# A Minibinder Against a DUF3231 Family Protein

Let's begin with a phenylalanine. It sat in a loop of our target, a DUF3231 family protein, beside a helix bearing more aromatic rings, and a 72-residue minibinder lay across both. The structures here were computed, and every effect on binding is a prediction drawn from them rather than a measurement.

The target: MKKQWFMLDVFGEKRPLTAAEVDNLFTNLQRNALGVAALTGFSQVTQHKDVKQFFLKGLEIGNKHIKLFRSKLEESKLPAPMGWDSEITNSTAYTFSDKLMMFFTSGLIGLSIGYYGTAVSQSPRGDITAMYNRLSLEVQLYSEDGANIMIKNGWLEQPPMASDRDELIRNK

The starting binder: DLIKALEEFKESIDSGSISPEEQMEELIDYFNYILKYMNRENLTEEEKEEVEEAIKLLEKIAEEIMRKFLKI

Co-folded model of the target and the binder:
Amino acid sequence: MKKQWFMLDVFGEKRPLTAAEVDNLFTNLQRNALGVAALTGFSQVTQHKDVKQFFLKGLEIGNKHIKLFRSKLEESKLPAPMGWDSEITNSTAYTFSDKLMMFFTSGLIGLSIGYYGTAVSQSPRGDITAMYNRLSLEVQLYSEDGANIMIKNGWLEQPPMASDRDELIRNK
Amino acid sequence: DLIKALEEFKESIDSGSISPEEQMEELIDYFNYILKYMNRENLTEEEKEEVEEAIKLLEKIAEEIMRKFLKI
């Protein structure tokens, strides 16, 4: 490494991951594996077409994020977590309602947005920062889709919006 | 005891003693616990009824948390 490596690192050379960057990658991979396991079960038991498609999209997003986090750990020759063995059976006697499954999925999404925001602040290596920002946008858009489904089905009231200014202007 | 635990959790939410993020994390923990409990073989009729009651209460709690969580 040249004696001026600090300037080269500022312009995008990939230094080794810090301990904090590794921890966030590892933890966020595990959290996505949990989400994928839950959504896999939910997609098998839901009877609502729009809800099922929402869960299937979530699986696509979750698996993509897992692959990206795993890739960053493997580039540094670090172990990546395997996932977890939570299992949702097709027991009709105790199947969660679509409403409840949507609430938990929305909760998992909301937690992921927060965790990715923390990871951005703790991951100054430029490629990691850019990755989290891109992935966070993807999760936020997915969150909006989930909210719309819940509102359409009467499971969630629309939040009061501070931006009623267009309506206020018109009513003048 | 599951119902009692959920009722105490609801009281902690209503009192504001834990943050919205902590409320959501605890909600996910209860969800996973109930899921694991539901996957047990040979549940008695009483156990099935307890699970049904727990799920209804959890849904009410989840709805309250989601309103608060989305306002962060």

That phenylalanine was target F96, and F31, I34, L35 and M38 of the binder's helix 2 gathered around it. The binder's helix 3 ran past target Y94, L100 and F103. Each candidate was made by mutating the best binder so far, which I'll call the template.

## The aromatic loop and its surroundings

E52R/F69I — predicted call: worse. Binder E52 had rested against target Y94, and binder F69 against target G110. One mutation reversed a charge, while the other removed a ring lying over a glycine. The candidate could not be placed reliably, so I can't say which mattered, and the starting binder remained the template.

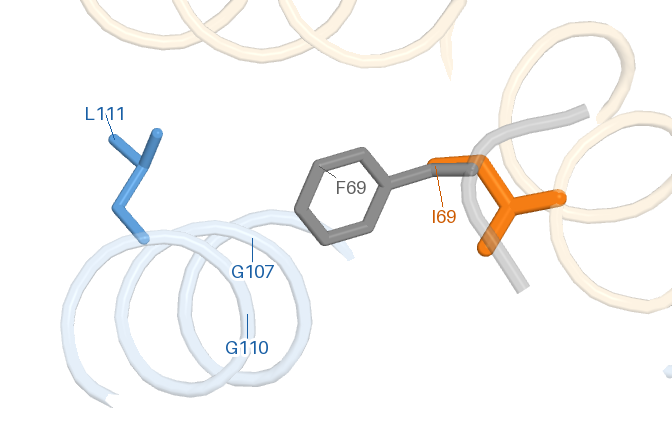
F69I is shown near target G107, G110 and L111, with the old side chain gray, the new one orange and target residues blue. Throughout, dashed lines are the polar contacts of just the one model drawn; some don't hold up in repeat predictions, and the text doesn't count them.

The model suggested that L35M/E63D left affinity for the target higher than before. Binder L35 had touched target I88 and F96; the methionine kept F96 and reached target A38 and F42. The shorter acid at binder position 63 stayed against target F103 but gave up a salt bridge to target K99, and binder L43 and K48 let go of target Y94. Perhaps flexible methionine fitted the hydrophobic patch well enough to outweigh those losses, though neither mutation was tested alone. Both entered the template.

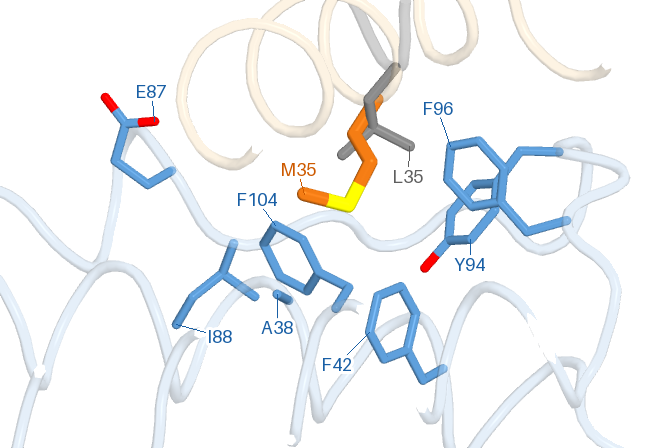
L35M is shown with target A38, F42, I88 and F96.

With M38I/D63Q, the binder was expected to bind much less tightly. Binder M38 had lain against target Y94 and F96, whereas isoleucine met target T92 instead, and binder I34 also lost F96. The new glutamine only grazed target K99 and F103. A shorter, branched residue at 38 may have been unable to reach the loop's rings, but the lost charge could also have contributed.

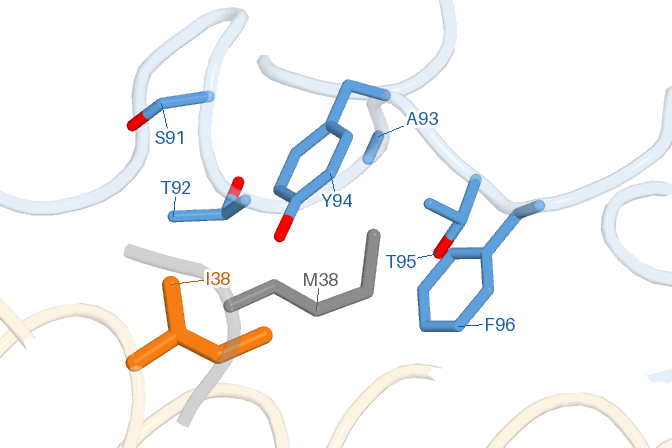
M38I is shown beside target T92, Y94 and F96.

Predicted affinity class for E59Q: severely compromised. Binder E59 had hydrogen-bonded to target S97 and leaned on target L100. Glutamine is nearly the same size but neutral, so this single mutation suggested that the carboxylate mattered. No dependable pose emerged to show how.

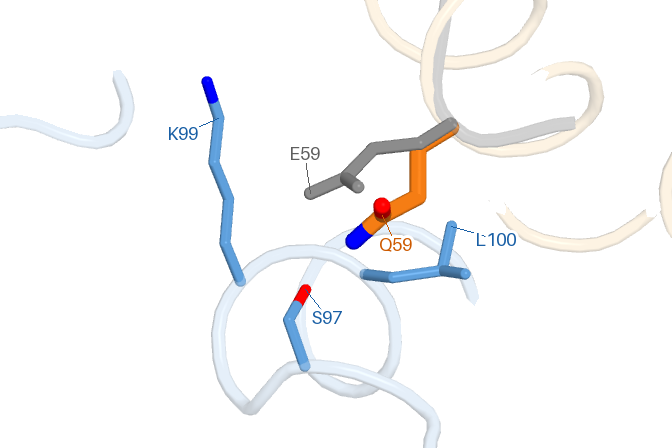
E59Q is laid onto the earlier design's pose, near target S97, K99 and L100.

M35F/M38V — predicted call: far worse. Between them, these binder methionines had covered target A38, F42, Y94 and F96. The candidate's position was uncertain, but a rigid ring and a short, branched valine may have followed that surface less well than flexible chains. The template kept both methionines.

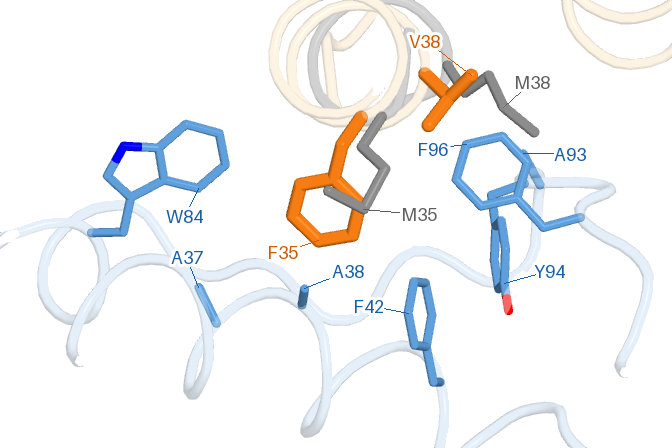
M35F/M38V is shown with target A38, F42, Y94 and F96.

## The far end of helix 3

For M66Q, the model suggested higher affinity than before. Binder M66 had touched target F103 and S106. Glutamine held on to F103, met target L156 and hydrogen-bonded to the backbone of target W155. Here the credit belonged to one mutation, plausibly because an amide can pair with exposed backbone while retaining much of methionine's reach. It was carried forward.

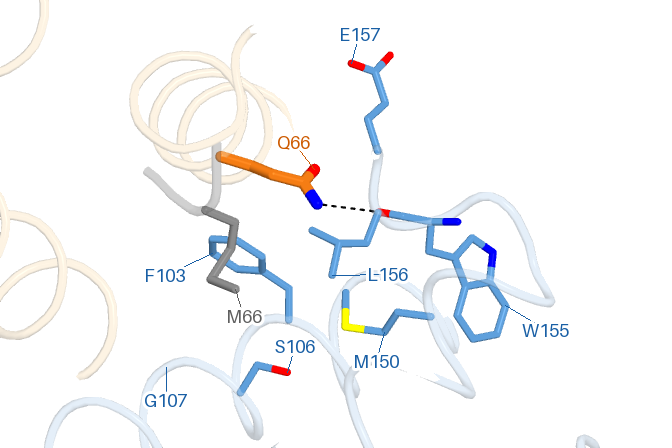
M66Q is shown with target F103, S106, W155 and L156.

With I34H/L70F, binding was expected to be far weaker. Binder I34 had sat against target F96, but histidine found no lasting partner. At binder position 70, phenylalanine kept target L156 and lost target P159. Binder M35 and M38 also slipped off target Y94, and gains elsewhere, including a salt bridge from binder K36 to target E87, apparently did not compensate. The template stayed as it was.

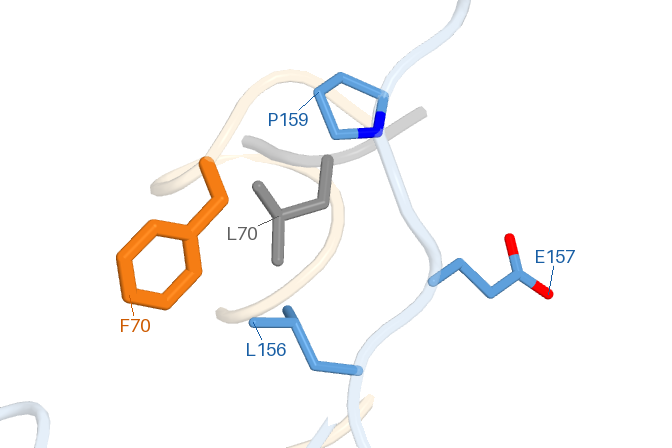
L70F is shown near target L156, E157 and P159.

## The middle of helix 2

The computed affinity class for L27D/F31S was heavily compromised. Binder F31 had nestled among target F42, F96, L100 and F104, with binder L27 against target F103. There was no trustworthy pose, but an acid and a small hydroxyl side chain would presumably cover such an oily surface poorly.

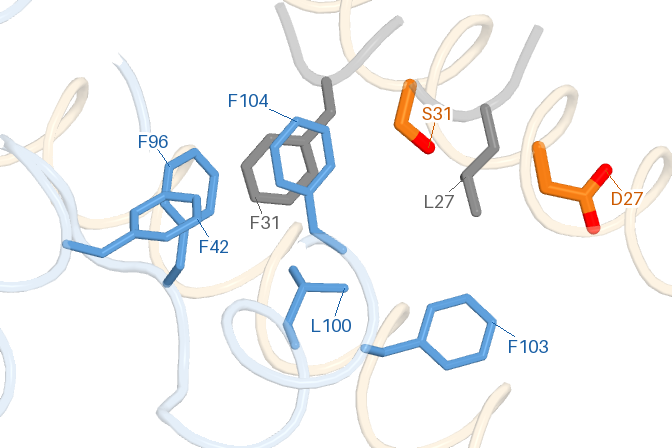
L27D/F31S is laid onto the earlier design's pose, among target F42, F96, L100, F103 and F104.

F31Y/A62D — computed call: much worse. Tyrosine kept the ring but added a hydroxyl facing that same nonpolar pocket, while aspartate put a charge where binder A62 had touched target F103. Burying either group could be costly, and without a settled structure I can only offer that as an inference.

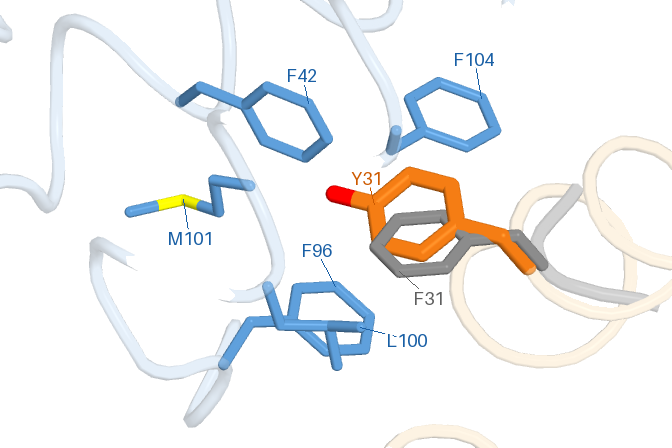
F31Y is overlaid on the earlier design's pose, with target F42, F96, L100, M101 and F104.

The model suggested that E25R/F31H left affinity far lower. Binder E25 had lain along target L111 and hydrogen-bonded to target Y115; arginine reversed its charge. Histidine offered the pocket a smaller, more polar ring, and again the binder could not be confidently placed. These replacements of binder F31 all pointed toward a need for a nonpolar ring, although each came with a second mutation.

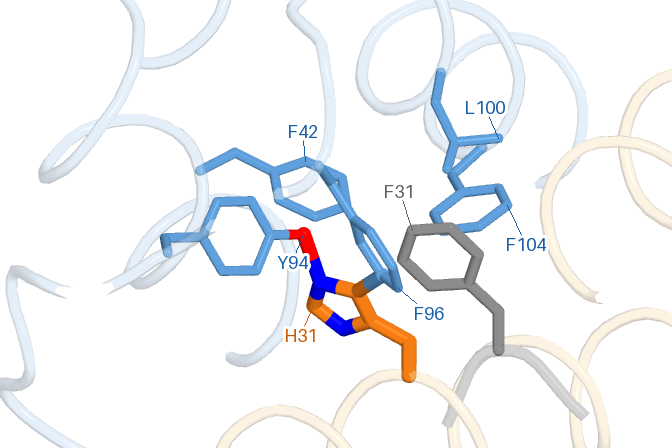
F31H is shown among target F42, Y94, F96, L100 and F104.

With I28A/E59D, the binder was expected to hold on much less tightly. Binder I28 had spanned target F104, L108 and L111, and alanine reached only F104. The shortened acid at binder position 59 still touched target L100. Other contacts shifted both ways, but the thinner packing at 28 seemed the likeliest cause, without clearing the aspartate. The template was unchanged.

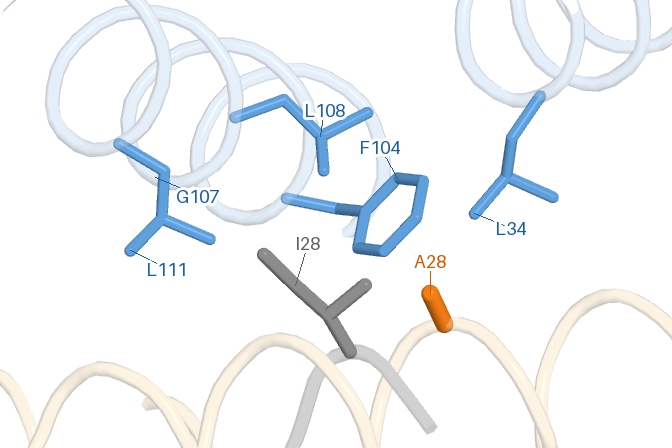
I28A is shown facing target F104, G107, L108 and L111.

## Around target F103 and F104

Predicted affinity class for N32Y/A62M: improved. Binder N32 had only brushed target F104. Tyrosine packed against target L34, A38, I88 and F104, and hydrogen-bonded to the backbone of target L34 and G35. Meanwhile, methionine extended binder position 62 from target F103 alone onto K99 and L100 as well. Both larger side chains seemed to fill unused space, so neither gets sole credit, and both joined the template.

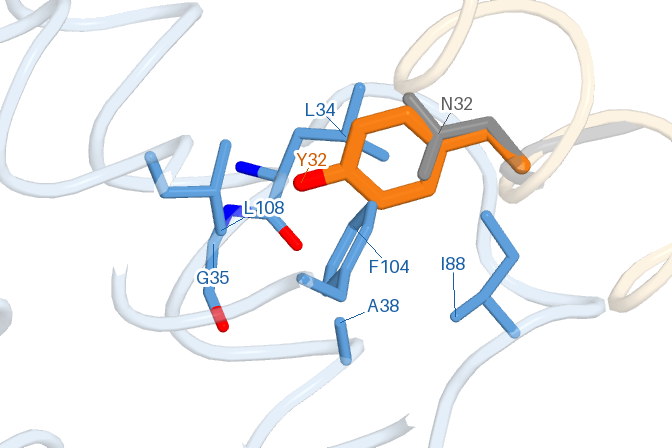
N32Y is shown with target L34, G35, A38, I88 and F104.

L27F/V51I — predicted call: better. Where binder L27 had touched only target F103, phenylalanine also met target L100 and F104, and binder M35 picked up target I88. Binder position 51 had no consistent contact before or after. The added aromatic packing was the natural explanation, though isoleucine might have helped within the binder's own fold. This candidate became the template.

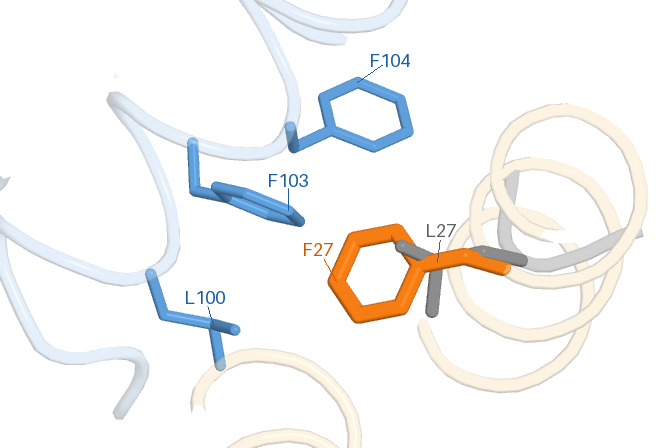
L27F is shown against target L100, F103 and F104.

## The rim of the interface

The model suggested that N39A/K68N left affinity about where it was. Binder N39 had hydrogen-bonded to target S91, Y94 and the backbone of E87, whereas alanine simply rested against E87. Binder position 68 engaged nothing steadily in either form. Those hydrogen bonds may have been worth little, since water can offer similar ones. Neither mutation was kept.

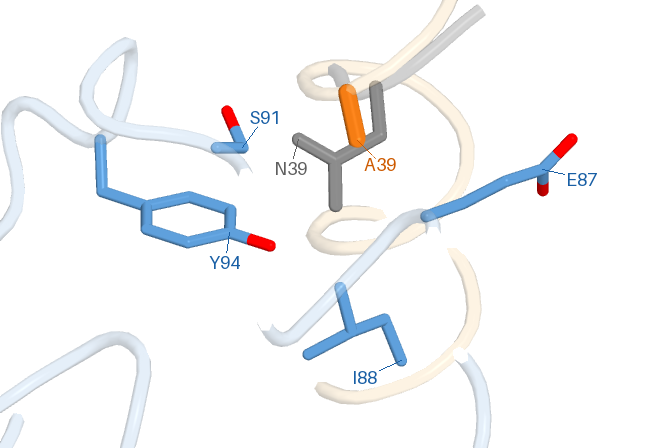
N39A is shown beside target E87, I88, S91 and Y94.

With L70M/K71R, the binder was expected to bind about as tightly. Binder L70 had touched target E157, and methionine merely skimmed the target from E157 to P160. Neither lysine nor arginine at binder position 71 found a regular partner. This tip seemed to tolerate conservative swaps, and the template stood.

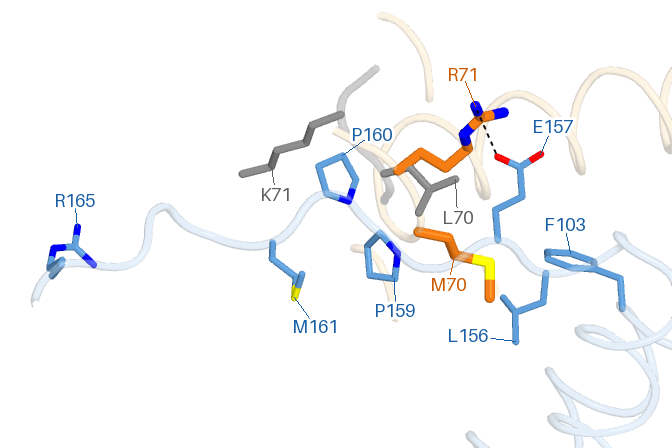
L70M/K71R is shown near target L156, E157, P159 and P160.

Modeled affinity class for D63E/Q66D: essentially unaltered. In this template, binder D63 formed a salt bridge with target K99, which glutamate did not keep. Aspartate at binder position 66 lost the backbone hydrogen bond and only grazed target F103 and W155, while binder E59 lost its bond to target S97. The contacts did not explain why this cost so little, and neither mutation was adopted.

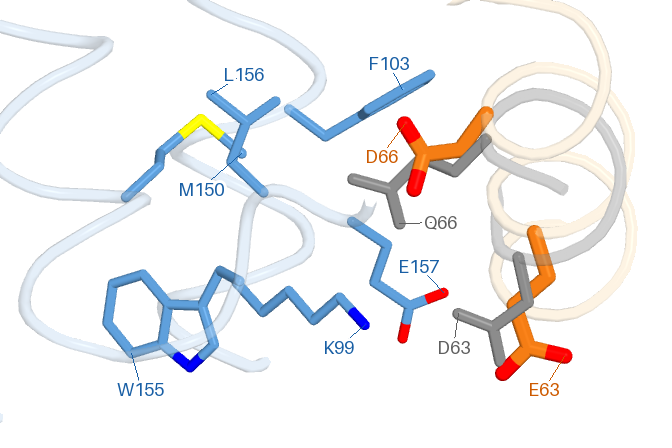
D63E/Q66D is shown with target K99, F103, W155 and L156.

## The interface as a whole

The best design carried L27F/N32Y/L35M/V51I/A62M/E63D/M66Q. It was predicted to bind far better than the starting binder, with a confidently modeled interface.

Its sequence: DLIKALEEFKESIDSGSISPEEQMEEFIDYFYYIMKYMNRENLTEEEKEEIEEAIKLLEKIMDEIQRKFLKI

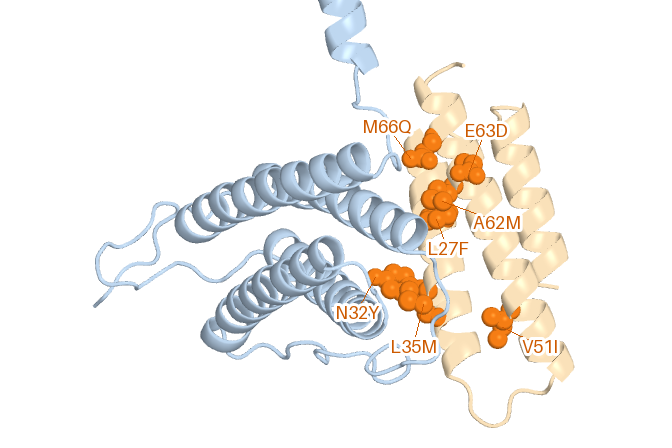
The whole final complex is shown with the target pale blue, the binder pale orange and the side chains that differ from the start as orange spheres.

So what did this target want? The predictions favored broad hydrophobic cover over target F42, F96, L100, F103 and F104. On the binder, that meant phenylalanines at 27 and 31, isoleucines at 28 and 34, flexible methionines at 35, 38 and 62, and a tyrosine at 32 that could both pack and reach backbone. They also favored glutamate at 59, and glutamine over methionine at 66, although individual polar bonds at the rim often appeared dispensable.

Bearing in mind that most mutations came in pairs, the predictions argued against polar groups at binder positions 27, 31, 34 and 62, a trimmed side chain at 28, a ring at 35, branching at 38, and neutralizing the acid at 59.